Redesigning a minibinder against a Solirubrobacter MEDS domain-containing protein

The target is a MEDS domain-containing protein from Solirubrobacter, and the binder is an 83-residue minibinder.

Target sequence: MDSALESAFPGAACPHVAVLLPTPAEVAPTLASFYALGAKRNGWLFHRSLAGHADTDRASLTAAGLDVAQLEADGRMVFSEIELTISVEDYVHAWEPEFEAALARGFDAAWWARFPIGPDAEIIERSVDYDRAWDDHFHDRPCVSLCLFIVGDLERDHRAAQLALTHDTVLSG

Starting binder sequence: GEEERKARIEALAEKLLEIVLPSGPEKLIESIKELAKLAKKSKESPEIREEAKAVADETVEKAHEAGMGIEAILIIIQINQLV

Backbone model:
């Protein structure tokens, strides 16, 4: 996974990458690798969690080998919780002042990821709207984006597969 | 280059048709052939590129409706990455 991720993020480009994972067990290690790469490349790390799950996500990334406590203490990593009722507009724009402040502090790009797409149909449906609006807003800005899919969800719900098609690069784990 | 990209699109489309042709609906087969045609031409103009992406979306939907497994879905995704 690490070398495949490095190949998908070849330097100054700010791509929107999908990773297709065989099972949920690969989520935390894949995210940890993504954020570790971002840290090496002078990235500001942003993780979007479902409401009530930020501490669980911190623990999962820490268990996968990312030094979350140090990254947060250094102001290099932020966790942000959302409710699935958040508007598409707020999903895209609510963190924009922090993003601009991070660039002003000297970070080269935001490295953004979130809780995985699916299997909940509501999450898939909201993710189509969120992800398209996100890409429309950030594709020409210094923002590297990673979306995670579980392979079984692509087979079960064609909308998950259609969402994967909208990404610049699709990796198979 | 460009010749390698087109050859890979053709190979992926042939593999996908091998999975689908034994029992697949005519509309899915036609959609796969159109996707391959447009994908090979996709670098010629933004309009052709957008049309290829729209056909990829339709092909995923038709594959799902036909009960195609994950192997077929992944090949459609691979063709789309070459668009």
């Amino acid at each position: 996974m690490d070398s495949a991720l490095e190949s998908a993020f070849p330097g100054a480009a700010c791509p929107h990458v999908a990773v297709l994972l065989p099972t949920p067990a690969e989520v935390a290690p894949t995210l940890a690798s993504f954020y570790a790469l971002g840290a090496k490349r002078n990235g500001w790390l942003f993780h979007r969690s479902l409401a009530g799950h930020a501490d669980t996500d911190r623990a999962s990334l820490t268990a996968a080998g990312l030094d979350v406590a140090q990254l947060e203490a250094d102001g290099r990593m932020v966790f942000s919780e959302i409710e699935l009722t958040i508007s598409v507009e707020d999903y895209v724009h609510a963190w924009e002042p922090e993003f601009e402040a991070a660039l002003a502090r000297g970070f080269d790009a935001a490295w953004w990821a979130r809780f995985p797409i699916g299997p909940d149909a509501e999450i898939i449906e909201r993710s189509v709207d969120y992800d398209r609006a996100w890409d429309d807003h950030f594709h020409d800005r210094p923002c590297v984006s990673l979306c995670l899919f579980i392979v079984g969800d692509l087979e079960r719900d064609h909308r998950a597969a259609q969402l994967a098609l909208t990404h610049d690069t699709v990796l198979s784990g | 280059g460009e010749e390698e990209r087109k050859a890979r699109i053709e190979a992926l489309a042939e593999k996908l048709l091998e999975i689908v042709l034994p029992s697949g609906p005519e509309k899915l087969i036609e959609s796969i052939k159109e996707l391959a045609k447009l994908a090979k031409k996709s670098k010629e103009s933004p309009e052709i590129r957008e049309e290829a992406k729209a056909v990829a979306d339709e092909t995923v939907e038709k594959a799902h409706e036909a009960g195609m497994g994950i192997e077929a879905i992944l090949i459609i995704i691979q063709i789309n990455q070459l668009v």

All structures here are computed, and so is every effect on binding, judged from how a structure prediction model rates the interface; nothing has been measured.

1. The first candidate is I77R, on helix 4 of the binder. It underperforms the starting design badly in silico. In the starting design, I77 lies against L165 and V170 of the target, a nonpolar contact. With R77 the model no longer places the binder at this site with any confidence, so no new contacts can be described. A likely reason is that a long, positively charged side chain is a poor substitute for a greasy one beside leucine and valine. The starting design remains the running best.

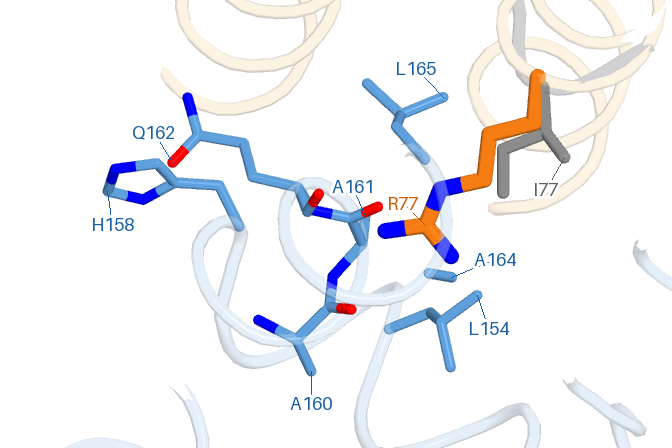
Close-up of I77R laid onto the earlier design's pose, with the old side chain in gray, the new one in orange and target residues, including L154, A161 and L165, in blue. The close-ups each come from a single predicted structure, whose polar contacts are dashed; some don't hold up in repeat predictions, and the text doesn't count them.

2. The next candidate is L74Y + N80S, both on helix 4 of the binder. The calculation strongly disfavors the pair. L74 makes only slight contact with target L20, while N80 does more: its side chain hydrogen-bonds to the backbone of target L165 and rests against that residue. Neither replacement has a reliable modelled position. Serine is shorter than asparagine and may not reach the same partner, but tyrosine changes size and polarity at the same time, so the loss cannot be assigned to either. Both are dropped.

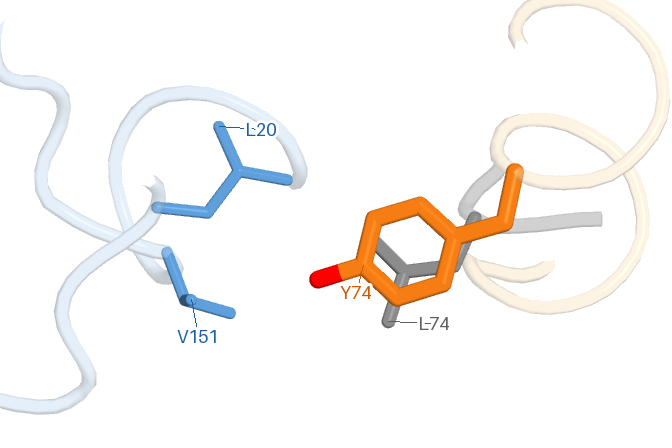
Close-up of L74Y, with target residues L20 and V151.

3. I76M is a single replacement on helix 4 of the binder. The modelled interface deteriorates, though less severely than with the previous candidates. I76 has a marginal contact with target L165, and M76 has no lasting one. Elsewhere, binder I73 gains a contact with target L154, which evidently does not compensate. Methionine is also nonpolar but more flexible than isoleucine, which may make it a less defined neighbor. The contact changes are small, so that explanation is tentative. I76 stays.

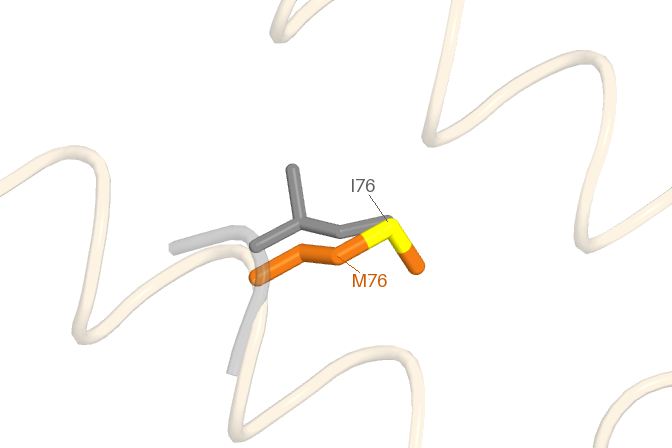
Close-up of I76M, where no target residue is close enough to be drawn.

4. H64R changes helix 3 of the binder. The predicted effect is strongly negative. The H64 side chain hydrogen-bonds to the backbone of target R156, and its ring sits against target H158. Once arginine replaces it, the model gives no dependable placement, and neither contact can be counted on. The longer, charged side chain probably cannot stand in for a compact aromatic ring that also hydrogen-bonds. The running best keeps H64.

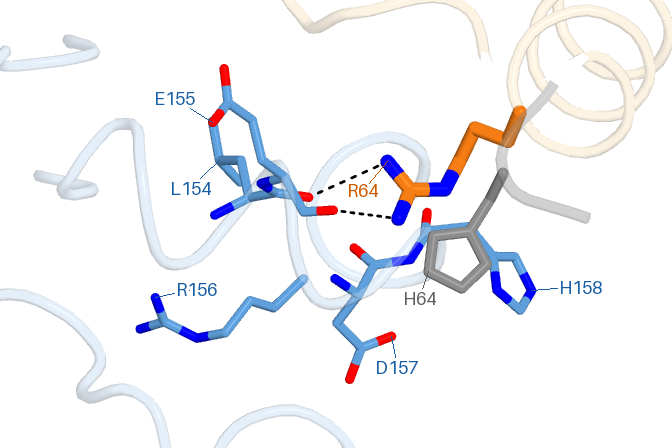
Close-up of H64R, with target residues including E155, R156 and H158.

5. This candidate joins D57E on helix 3 to Q81L on helix 4 of the binder. It falls far behind the running best in the calculation. D57 uses its backbone to hydrogen-bond to target Q162 and also touches that residue. The Q81 side chain hydrogen-bonds to the backbone of target V170 and lies against it. Neither new residue is confidently positioned. Leucine cannot make a side-chain hydrogen bond, which may contribute, but D57E adds length at the same time and the two effects are not separated. Neither replacement is kept.

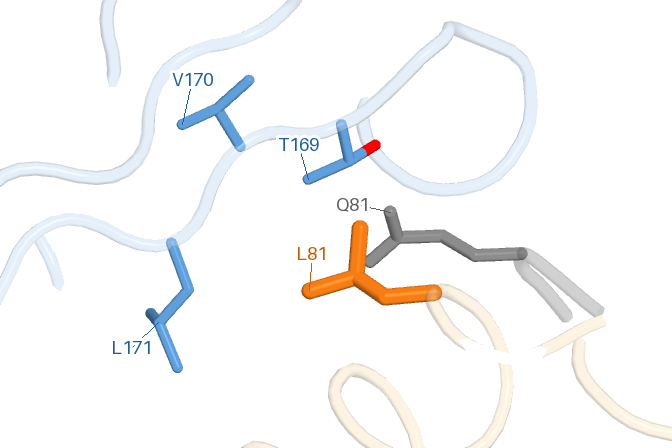
Close-up of Q81L, with target residues T169, V170 and L171.

6. L74F puts an aromatic ring on helix 4 of the binder. The calculation disfavors it, by a plain rather than a large margin. L74 has only a light contact with target L20, and the model does not settle F74 into a trustworthy position there. Phenylalanine is as nonpolar as leucine, so the added bulk is the likelier problem. L74 is retained.

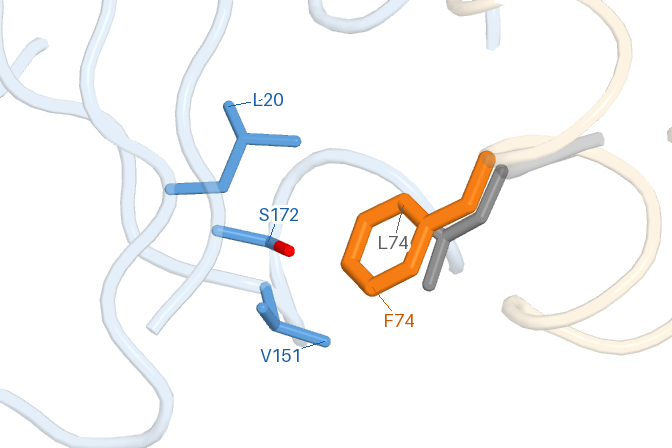
Close-up of L74F, with target residues L20, V151 and S172.

7. E61P is on helix 3 of the binder. It outperforms the running best in silico, by a plain margin. E61 rests against target H158, and P61 does the same, so the listed contacts do not explain the gain. Proline removes a negative charge and stiffens the backbone, and either might matter, but the model does not show which. E61P is carried forward, and later candidates are built on it.

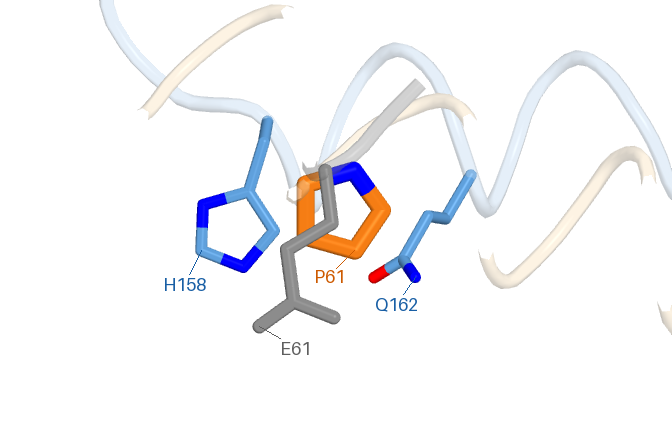
Close-up of E61P, with target residues H158 and Q162.

8. N80E returns to helix 4 of the binder, now in the background containing P61. The modelled interface deteriorates sharply. N80 supplies a side-chain hydrogen bond to the backbone of target L165 and contacts that residue directly. No reliable position is found for E80. Glutamate is longer and negatively charged where asparagine is neutral, and that charge is probably unwelcome beside a leucine. N80 stays in the running best.

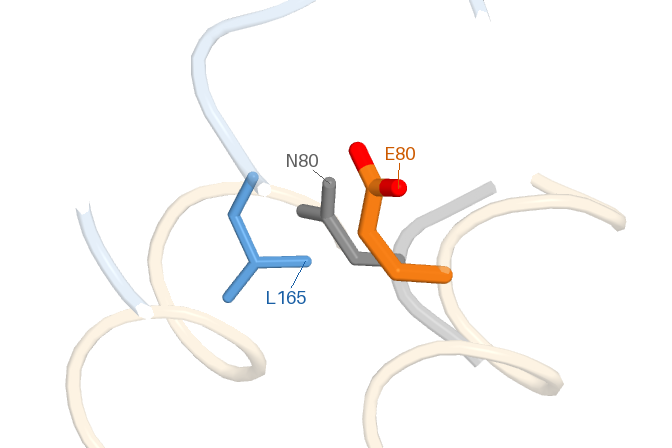
Close-up of N80E, with target residue L165.

9. I76L + I77V makes two conservative changes on helix 4 of the binder. Even so, the predicted loss is large. I76 only grazes target L165, whereas I77 lies against both L165 and V170. The model commits to no position for L76 or V77. All these side chains are nonpolar, so polarity is not the issue. Valine is smaller than isoleucine and might fill the space less well, but the pair does not show which change does the damage. Both isoleucines remain.

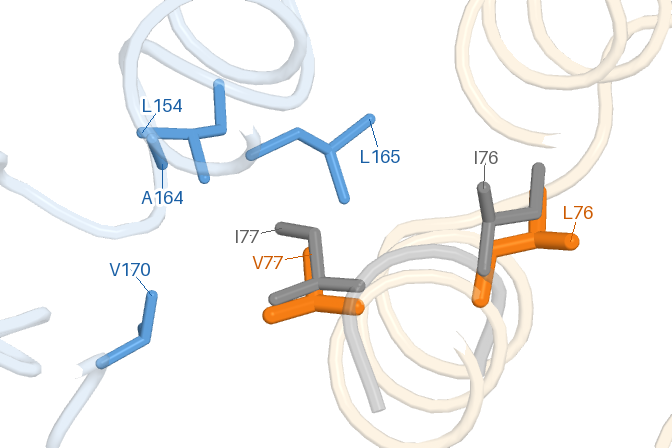
Close-up of I77V and I76L, with target residues including A164, L165 and V170.

10. A56G + I77T affects helix 3 and helix 4 of the binder. This candidate is strongly disfavored by the calculation. A56 has a faint contact with target L165, and I77 has its nonpolar contact with L165 and V170. Neither G56 nor T77 is placed with confidence. Threonine brings a polar hydroxyl to a nonpolar contact, while glycine removes a side chain and tends to loosen helices. Either could contribute, and the combination leaves their shares unknown. The running best is unchanged.

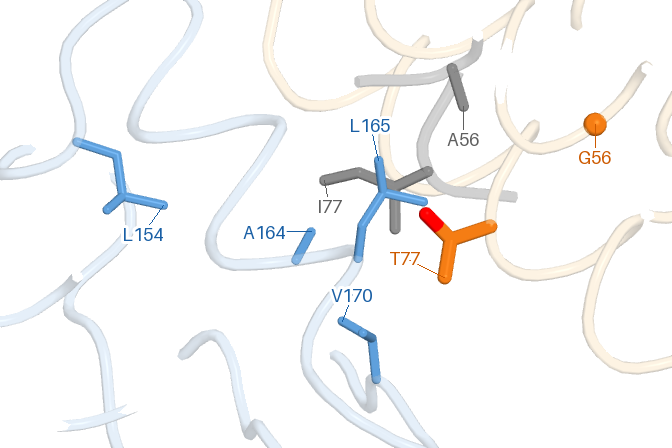
Close-up of I77T and A56G, with target residues including L154, L165 and V170.

11. I73L swaps one nonpolar residue for its isomer on helix 4 of the binder. The predicted effect is strongly negative. I73 makes only a minor contact with target A161, and L73 has no dependable modelled position. Size and polarity hardly change, so the difference must lie in side-chain shape, if it is local at all. The contacts do not account for so large a loss. I73 is kept.

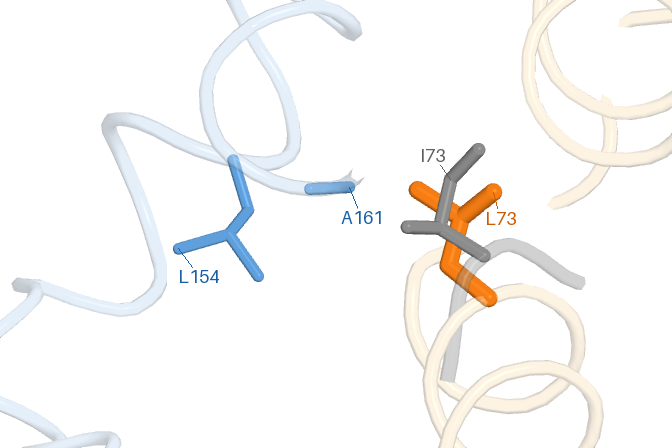
Close-up of I73L, with target residues L154 and A161.

12. D57Q + I70Y combines a replacement on helix 3 with one on helix 4 of the binder. The pair gives a plain predicted gain. Q57 keeps the backbone hydrogen bond to target Q162, adds a side-chain hydrogen bond to the backbone of Q162, and touches L165 as well as Q162. Y70 keeps its predecessor's backbone hydrogen bond to target E155 and its contacts with V151, L154 and E155, and also reaches L20. The longer amide and the larger aromatic ring plausibly provide these additions, but the gain belongs to the pair. Both join the running best.

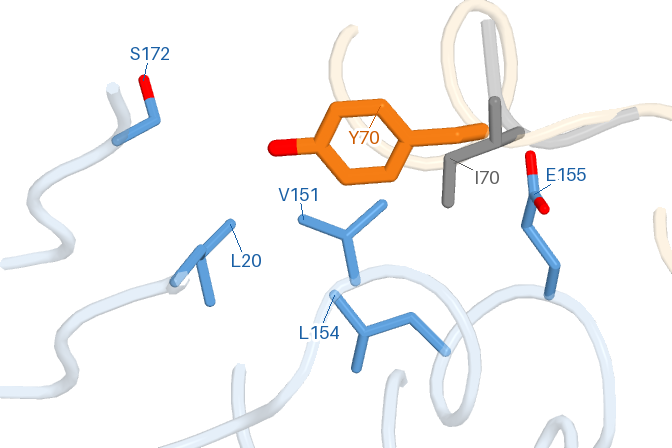
Close-up of I70Y, with target residues including L20, V151, L154 and E155.

13. L35F is on helix 2 of the binder. The modelled interface improves by a large margin. Neither L35 nor F35 holds a contact with the target, so any benefit must be indirect. Elsewhere, binder R49 and K53 gain salt bridges with target D168, and V60 gains a contact with A161, while H64 loses its side-chain hydrogen bond to the backbone of R156. The larger aromatic ring may shift how the binder's helices sit together, though the contacts alone cannot prove it. L35F is carried forward.

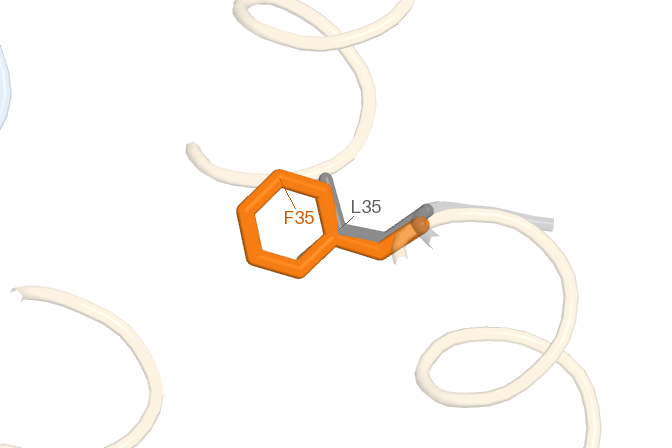
Close-up of L35F, where no target residue is close enough to be drawn.

14. G69L is in the loop before helix 4 of the binder. It underperforms the running best by a wide margin in silico. G69 has only a slight contact with target E155, and L69 is given no reliable position. Glycine has no bulky side chain and gives a loop unusual freedom, so leucine may be too large or too restrictive here. G69 stays.

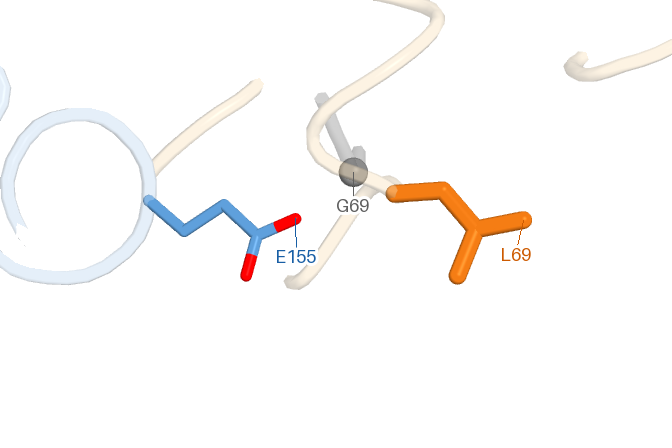
Close-up of G69L, with target residue E155.

15. I77F tests a nonpolar aromatic on helix 4 of the binder. The calculation finds a large predicted loss. I77 still contacts target L165 and V170 in the running best, but F77 cannot be placed confidently against them. Because phenylalanine is nonpolar, its greater size is the more likely difficulty. I77 remains.

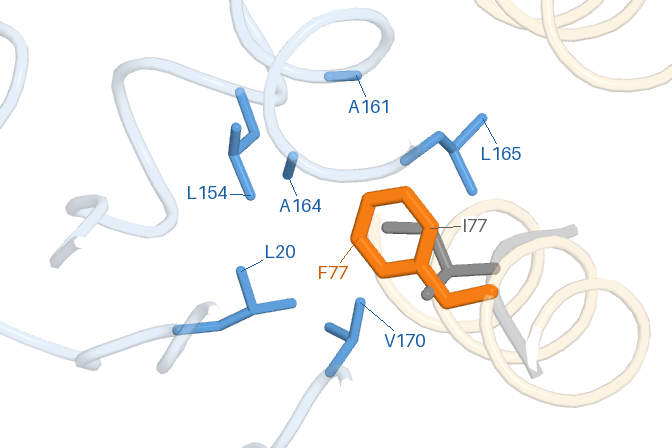
Close-up of I77F, with target residues including L20, L165 and V170.

16. Q81L is now tried alone, on helix 4 of the binder. The predicted effect is strongly negative. The Q81 side chain hydrogen-bonds to the backbone of target V170 and rests on that residue; L81 has no confident placement. Leucine is similar in size but cannot form that hydrogen bond, which is the simplest explanation. This isolates the replacement in the present background, so Q81L is harmful here without D57E. Q81 is kept.

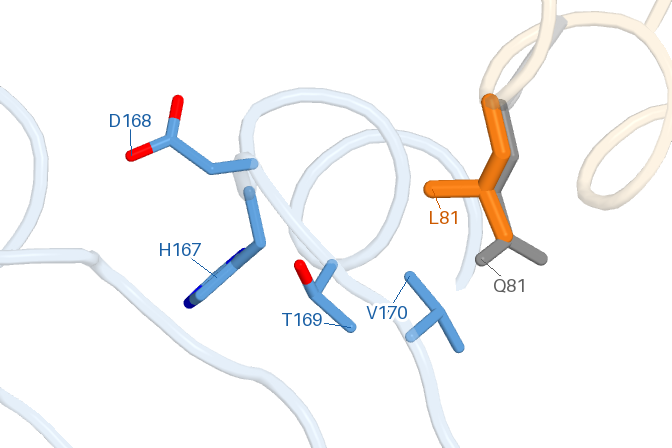
Close-up of Q81L, with target residues H167, D168, T169 and V170.

17. N80L is on helix 4 of the binder. The running best is far ahead of it in the calculation. N80 joins a side-chain hydrogen bond to the backbone of target L165 with direct contact to that residue, and the model finds no trustworthy position for L80. Leucine could offer nonpolar contact but not the hydrogen bond, so the lost polar group is the probable cause. N80 stays.

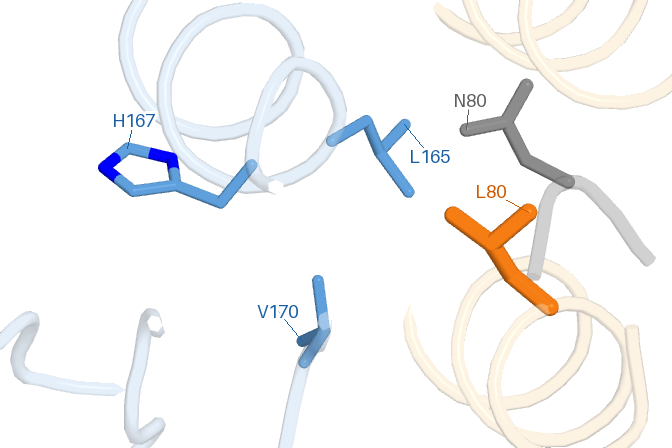
Close-up of N80L, with target residues L165, H167 and V170.

18. A56I + Q81E pairs a change on helix 3 with one on helix 4 of the binder. The modelled interface deteriorates greatly. A56 touches target L165 only lightly, while Q81 hydrogen-bonds through its side chain to the backbone of V170 and contacts it. Neither I56 nor E81 is confidently positioned. Isoleucine adds bulk, and glutamate replaces a neutral amide with a negative charge; either may hurt, and the pair does not separate them. Neither is adopted.

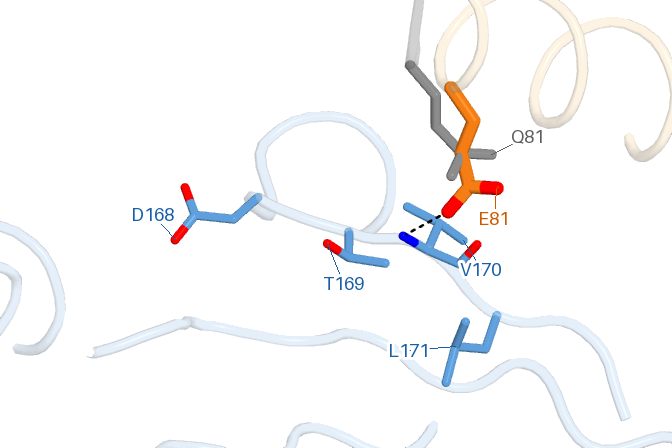
Close-up of Q81E, with target residues D168, T169, V170 and L171.

The overall best is therefore the design carrying E61P, D57Q, I70Y and L35F, with a large predicted gain over the starting design and a confidently modelled interface.

Final binder sequence: GEEERKARIEALAEKLLEIVLPSGPEKLIESIKEFAKLAKKSKESPEIREEAKAVAQETVPKAHEAGMGYEAILIIIQINQLV

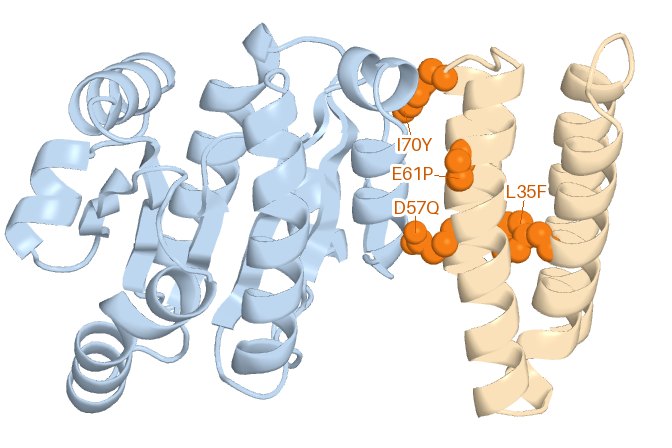
The whole final complex, with the target in pale blue, the binder in pale orange and the side chains that differ from the start shown as orange spheres.

What this target wants, according to the predictions, is a nonpolar center flanked by well-matched polar contacts. On helix 4 of the binder, position 77 faces target L165 and V170 and favors isoleucine: arginine and phenylalanine each fail alone, and valine and threonine fail in pairs. Positions 80 and 81 favor neutral amides that hydrogen-bond to the backbone of L165 and V170. Leucine fails alone at both, as does glutamate at 80; serine at 80 and glutamate at 81 are tested only in pairs.

On helix 3, position 64 favors histidine over arginine, beside target H158. Glutamine at 57 and tyrosine at 70 are favored together, adding contacts around Q162 and L20, but their separate worth is unknown. Proline is favored at 61 for reasons the contacts do not reveal. Positive residues at 49 and 53 suit the negative charge of target D168, although neither was varied.

Light contact does not mean freedom to change. The predictions favor keeping I73, L74, I76 and G69, since every replacement tried there is disfavored, with L74Y and I76L tested only in company. Position 56 is less certain, because both of its replacements came with another change. Finally, L35F suggests that a residue away from the target can still matter, perhaps by adjusting how the binder presents its contact surface.